# Editing a nanobody against a phage ABA sandwich domain

The target is a bacterial protein annotated as containing a phage ABA sandwich domain, and the sequence used here may be just one domain of it. The binder is a 119-residue nanobody. All structures and changes in binding described here are predictions from a computational model, not experimental observations.

Target: MKIQATRKQYIPTWVNADILEELWKVNHSFYVESWVGEPRIGWFAYDIPDVRTGFHTADMYLKEIDGKLTVGFINGRHRTRWLLSKSLNFLPVGLEDSHFEKACEIGLAVARVLGHEEIEL

Starting nanobody: QVQLVESGGGLVQAGGTLKLSCAASGSTIIFNGMAWYRQAPGKQRELVASITSAGFTYYADSVKGRFTISKDNAENTLYLRMNSLKPEDTAVYYCKAARLRRGRNTSYWGQGTQVTVSS

Numbering runs sequentially along each chain and follows no antibody scheme. The site has a helical part, including target Asp18, Ile19, Glu22, Glu105 and Ile106, which the nanobody meets with its framework and CDR2. It also has a strand-and-loop part, including target Trp14, Leu88, Asn89 and Phe90, which is met mainly by CDR3.

Each round makes substitutions in the template, the best design so far, and is compared with it. Substituted residues always belong to the nanobody.

## Round 1: A98F/R104G

In CDR3, Ala98 rests against target Asn89 and Phe90, while Arg104 forms a salt bridge with target Glu120. The variant is predicted to bind worse, and the template stays. No reliable pose emerges, so the new contacts are unknown. A phenyl ring may not fit where a methyl group sat, and glycine cannot make the salt bridge.

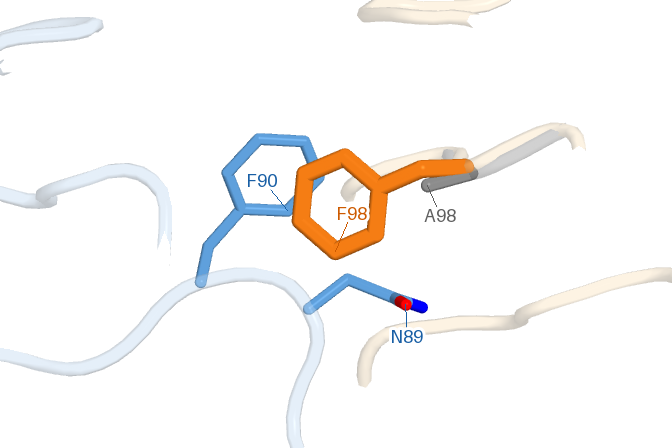
A98F laid onto the template's pose near target Asn89 and Phe90, with the old side chain gray, the new one orange and target residues blue. Here and below, any dashes link polar atoms that lie close in one sampled model; the description keeps to bonds found in a majority of the models.

## Round 2: Y58N/S107L

Tyr58 of CDR2 lies against target Ile19 and Glu22, and Ser107 of CDR3 hydrogen-bonds to target Asn89. This pair scores below the template and is dropped. Its placement is uncertain, but asparagine offers less surface to cover Ile19, and leucine has no hydroxyl for Asn89.

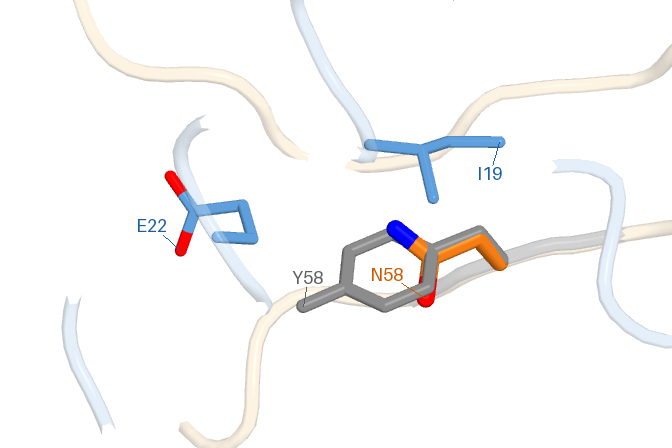
Y58N overlaid on the template's pose, with target Ile19 and Glu22.

## Round 3: G103L/N105I

Gly103 of CDR3 grazes target Trp14, Glu117 and Glu118. Nearby, Asn105 packs against target Leu88, Asn89 and Phe90 and hydrogen-bonds to the backbone of the last two. The predicted effect is negative, so neither substitution is kept. The model finds no convincing pose. Isoleucine lacks an amide to pair with that backbone, and leucine may restrict the loop.

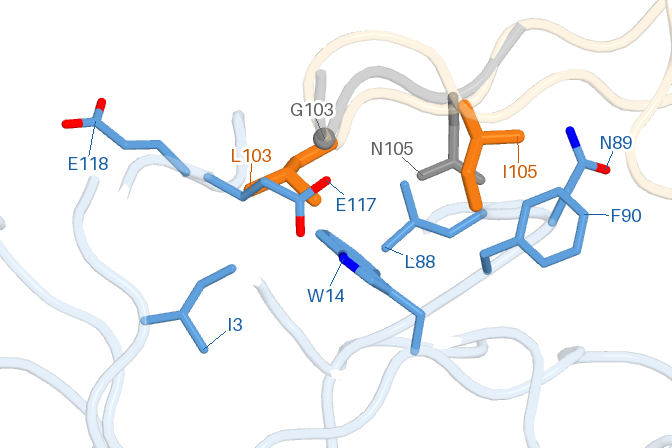
G103L/N105I on the template's pose, with target residues including Trp14, Asn89, Phe90 and Glu118.

## Round 4: Y58H/N105Y

Tyr58 covers target Ile19 and Glu22, and Asn105 engages the target backbone at Asn89 and Phe90. The variant is expected to be a weaker binder and is set aside, with no dependable pose. Histidine is a smaller, more polar cover for Ile19, while tyrosine probably puts its hydroxyl too far out to replace the amide.

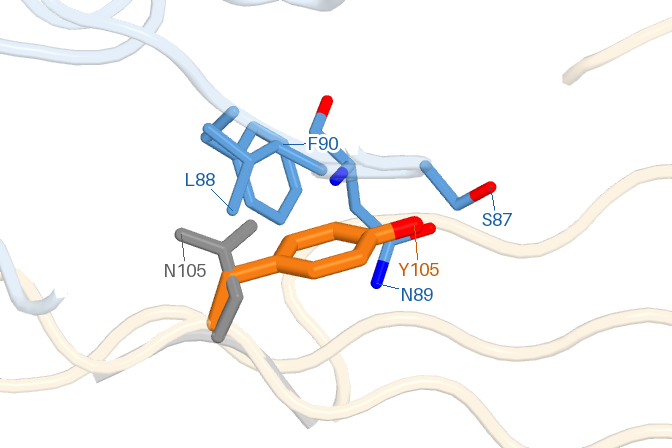
N105Y overlaid on the template's pose, beside target Ser87 through Phe90.

## Round 5: T52N/N105Q

Thr52 of CDR2 only brushes target Gly107, whereas Asn105 is bedded against target Leu88, Asn89 and Phe90. The variant scores above the template and replaces it.

Gln105 preserves both the packing and the backbone hydrogen bonds, plausibly because it offers the same amide on a slightly longer arm. Asn52 lightly touches target Ala109. Elsewhere, nanobody Tyr37 gains packing against target Asp18, and nanobody Phe56 loses its packing on target Gly107. The gain cannot be assigned to either substitution alone.

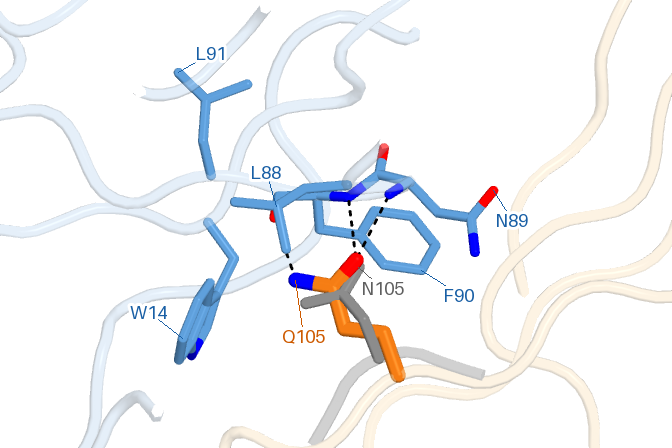
N105Q with target Trp14 and Leu88 through Leu91.

## Round 6: G33A/T57A

Gly33 of CDR1 makes glancing contact with target Phe90, as Thr57 of CDR2 does with target Glu105 and Ile106. Binding is predicted to be much worse, and the template stands. The variant has no reliable pose, and these faint contacts do not explain so large a drop.

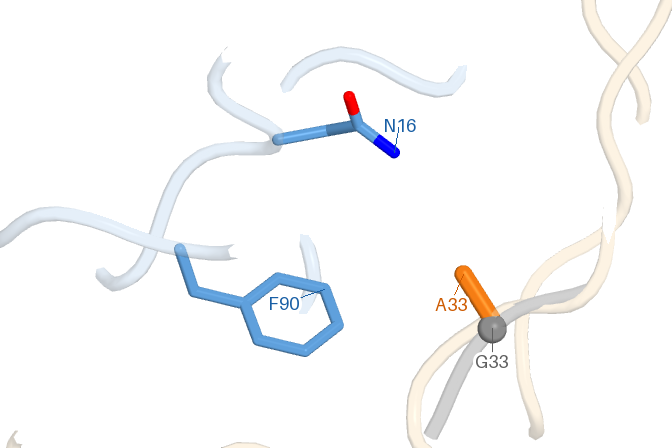
G33A laid onto the template's pose near target Asn16 and Phe90.

## Round 7: A54V/Q105S

Ala54 of CDR2 has no lasting target contact. Gln105 packs on target Leu88, Asn89 and Phe90 and bonds to the backbone there. The pair scores far below the template and is discarded. Though the pose is uncertain, serine may be too short to supply the amide's packing and hydrogen bonds. A cost from valine cannot be excluded.

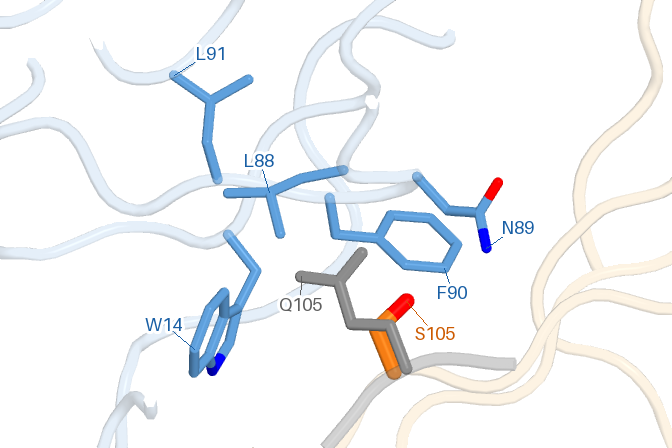
Q105S beside target Trp14 and Leu88 through Leu91.

## Round 8: G33D/Y58N

Gly33 sits at the edge of target Phe90, and Tyr58 now packs only on target Ile19. The predicted effect is strongly negative, leaving the template as it is. No trustworthy pose is found. Aspartate would bring a charge beside an aromatic ring, and asparagine would again leave Ile19 less covered.

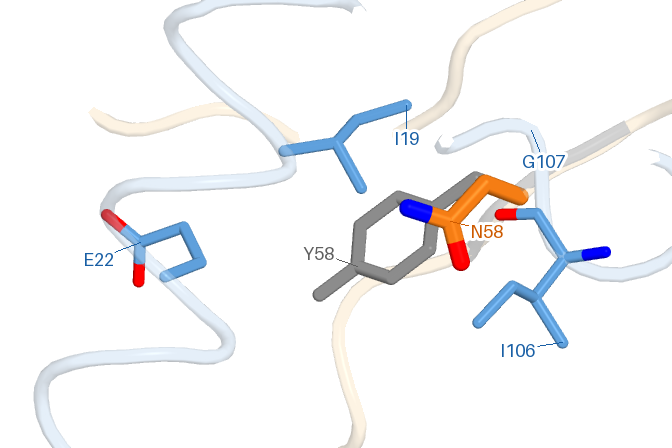
Y58N on the template's pose, with target Ile19, Glu22, Ile106 and Gly107.

## Round 9: N52S/S107Y

Asn52 grazes target Ala109, and in this template Ser107 only just reaches target Asn89. A much weaker binder is expected, and the variant is not kept. Its placement is unresolved. Tyrosine may crowd Asn89, or serine at 52 may lack the reach of asparagine.

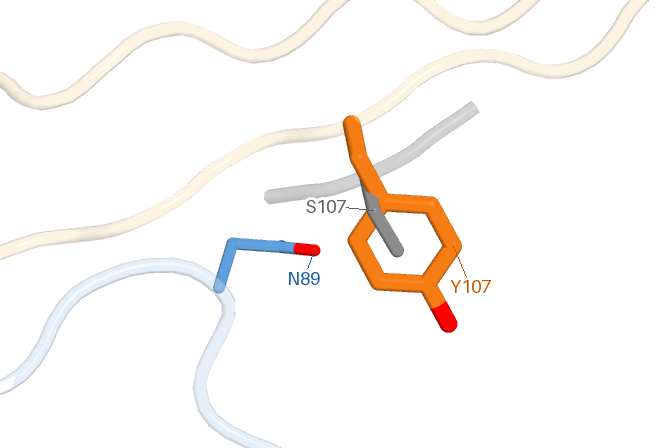
S107Y next to target Asn89.

## Round 10: G103S/R104G

Gly103 brushes target Trp14 and Glu118, while Arg104 no longer has a steady partner on the target. The variant scores below the template, which is retained. There is no clear pose and little contact to lose, so the cause may lie in how moving the glycine reshapes CDR3.

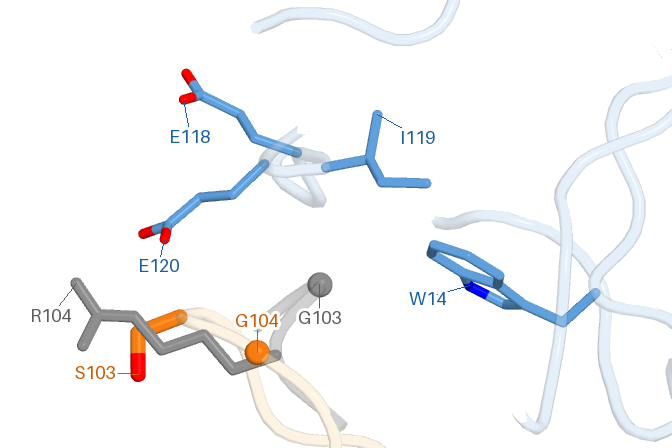
G103S/R104G overlaid on the template's pose near target Trp14 and Glu118 through Glu120.

## Round 11: Y58R/L100P/R104K

Tyr58 covers target Ile19, Leu100 of CDR3 packs against target Trp14 and Phe90, and Arg104 holds no stable contact. The trio is predicted to bind far worse and is dropped. The model cannot place it with confidence. Two hydrophobic contacts are altered at once, and proline also constrains the backbone, so these seem likelier causes than the conservative lysine.

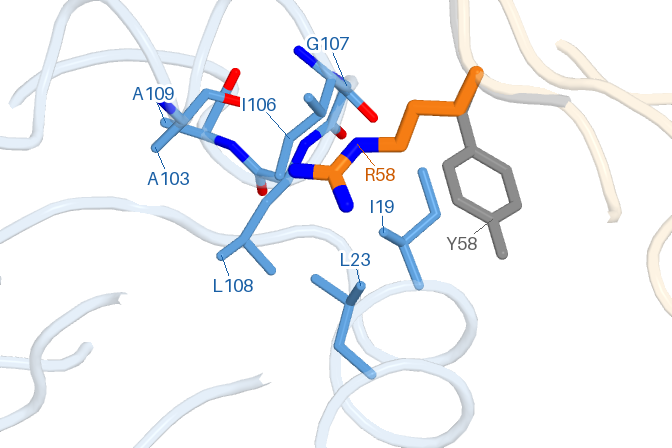
Y58R laid onto the template's pose, with target residues including Ile19, Leu23 and Ile106.

## Round 12: N52E/T57V

Asn52 lightly contacts target Ala109, and Thr57 skims target Glu105 and Ile106. The predicted effect is negative, so the template carries on. No firm pose results. An added acid may be unwelcome near a helix that already carries Glu105, though the effect of valine cannot be separated out.

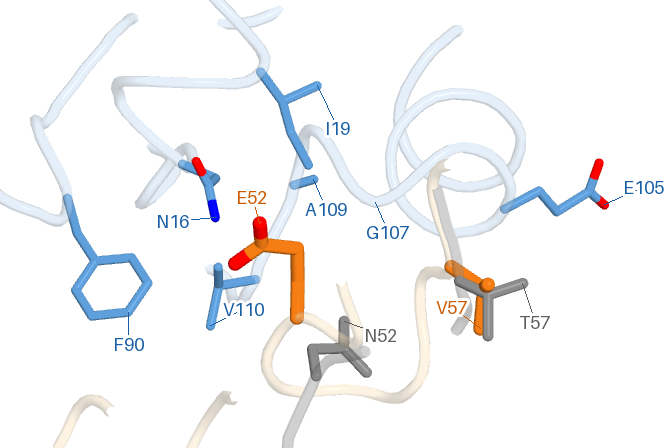
N52E/T57V on the template's pose, with target residues including Glu105, Gly107 and Ala109.

## Round 13: Y58S/L100F/G103Y

Tyr58 lies on target Ile19, Leu100 lies on target Trp14 and Phe90, and Gly103 grazes target Trp14 and Glu118. This variant scores well below the template and is set aside, without a credible pose. Serine would remove most of the cover on Ile19, and two new rings may overcrowd the area around Trp14.

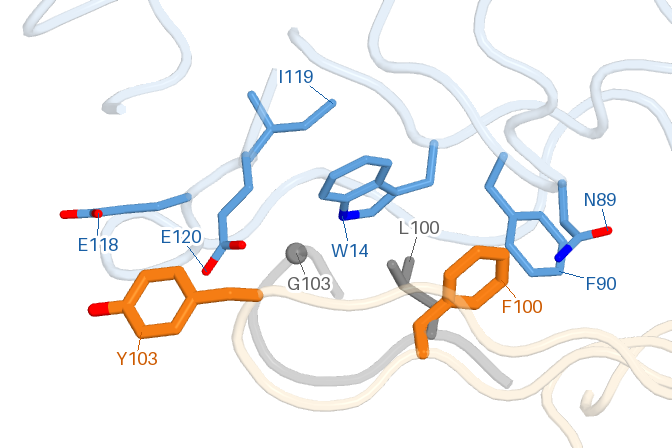
L100F/G103Y overlaid on the template's pose, with target residues including Trp14, Phe90 and Glu118.

## Round 14: F56G/R102G

Phe56 of CDR2 packs against target Cys104 and Glu105, while Arg102 of CDR3 has no steady contact. The variant is expected to be a much stronger binder and becomes the template.

Gly56 only skims target Cys104, Glu105 and Gly107, and Gly102 just reaches target Glu117 and Glu118. Nanobody Thr57, however, gains a backbone-to-backbone hydrogen bond with target Glu105. Removing the ring may let CDR2 settle close enough to the helix for main chains to pair. Added flexibility in CDR3 could also contribute, since the two substitutions are not tested apart.

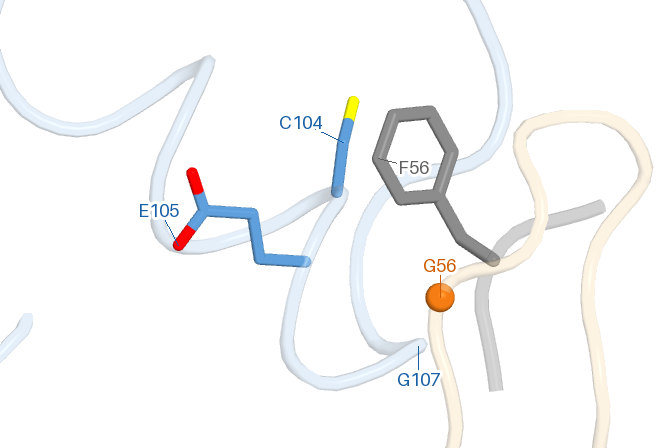
F56G beside target Cys104, Glu105 and Gly107.

## Round 15: A98E/L100V

Ala98 sits against target Asn89 and Phe90, and Leu100 spans target Trp14 and Phe90. The predicted effect is large and negative, and neither substitution is carried forward. The pose is uncertain. Glutamate would push a charge against Phe90, and valine may be too short to bridge the two rings.

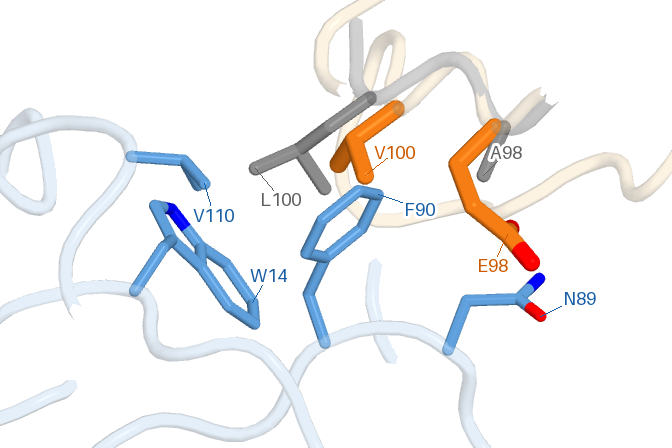
A98E/L100V laid onto the template's pose, with target Trp14, Asn89, Phe90 and Val110.

## Round 16: G33A/T57A/T106S

Gly33 grazes target Phe90, Thr57 makes the main-chain hydrogen bond to target Glu105, and Thr106 of CDR3 brushes target Asn89. The variant scores far below the template, which stays. The nanobody shifts on the target, and none of the three new residues keeps a steady contact. The contacts do not reveal why such small changes move it.

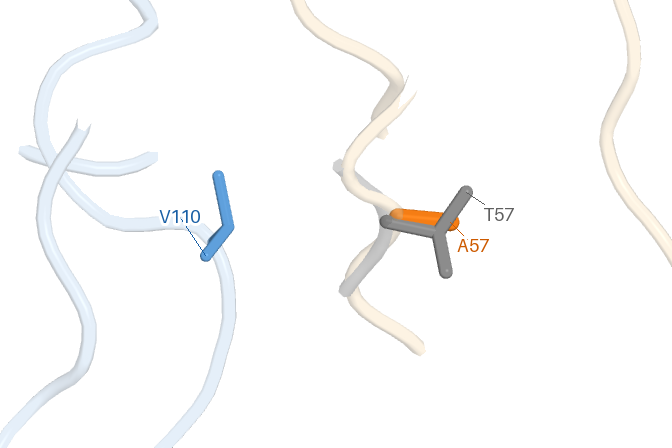
T57A near target Val110, with the template laid onto the variant's pose.

## Round 17: G33A/T57A/R99S

Gly33 and the CDR3 residue Arg99 both touch target Phe90 lightly, and Thr57 pairs with the backbone of target Glu105. This variant is predicted to bind better and becomes the template.

Ala33 now packs on Phe90, its methyl group apparently extending the nonpolar surface around the ring. Ala57 keeps the main-chain hydrogen bond, which needs no particular side chain, and Ser99 still only grazes Phe90. G33A/T57A also appears in rounds 6 and 16, both large predicted losses, so its value seems to depend on context. Relative to round 16, this variant both gains Ser99 and retains Thr106, and either could matter.

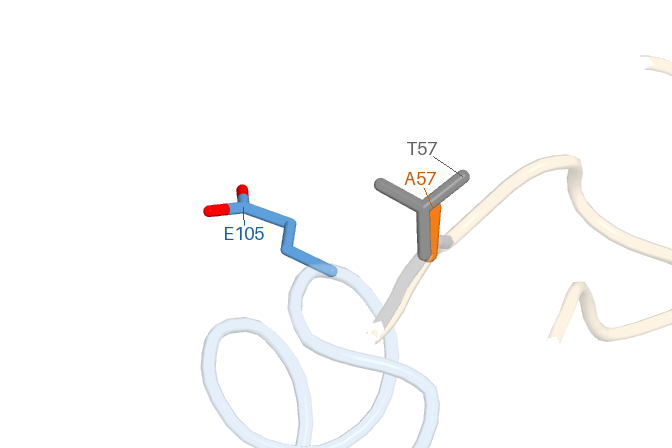
T57A with target Glu105.

## The resulting design

The best design comes from round 17 and carries G33A/T52N/F56G/T57A/R99S/R102G/N105Q. It is predicted to bind far better than the starting nanobody, and its interface is modelled with confidence.

Final nanobody: QVQLVESGGGLVQAGGTLKLSCAASGSTIIFNAMAWYRQAPGKQRELVASINSAGGAYYADSVKGRFTISKDNAENTLYLRMNSLKPEDTAVYYCKAASLRGGRQTSYWGQGTQVTVSS

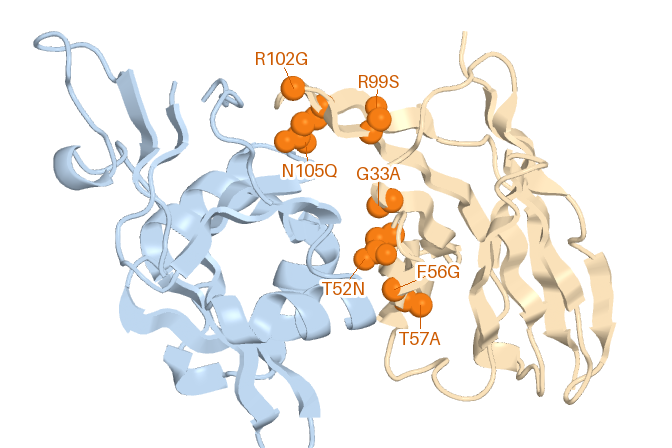
The whole final complex, with the target pale blue, the nanobody pale orange and side chains that differ from the start as orange spheres.

## What the predictions favor against this target

Target Phe90 is the hub, surrounded by nanobody Asn32, Ala33, Ala98, Leu100 and Gln105. The predictions favor a small nonpolar residue at 98 and leucine at 100, which also reaches target Trp14. Alanine at 33 packs against Phe90 but features in a gain only alongside R99S. Position 105 appears to need an amide for the target backbone at Asn89 and Phe90, since variants with isoleucine, tyrosine or serine there all score lower.

Along the target helix that carries Glu105, close backbone contact seems preferable to bulk. With glycine at nanobody position 56, the main chain of residue 57 bonds to target Glu105. In the final design, nanobody Asn52 also bonds to the backbone of target Cys104 and Ala109.

Tyrosine is favored at 58, where it joins nanobody Ser50 on target Ile19, and every variant replacing it scores lower. Other contacts come from positions never varied: nanobody Tyr37 and Leu47 meet target Asp18, nanobody Asp61 forms a salt bridge with target Lys68, and nanobody Lys96 hydrogen-bonds to target Asn89.

The predictions argue against acids at nanobody positions 33, 52 and 98, bulky residues at 98 and 107, and replacing Gly103. Because every round combines substitutions, these preferences for single positions remain inferences.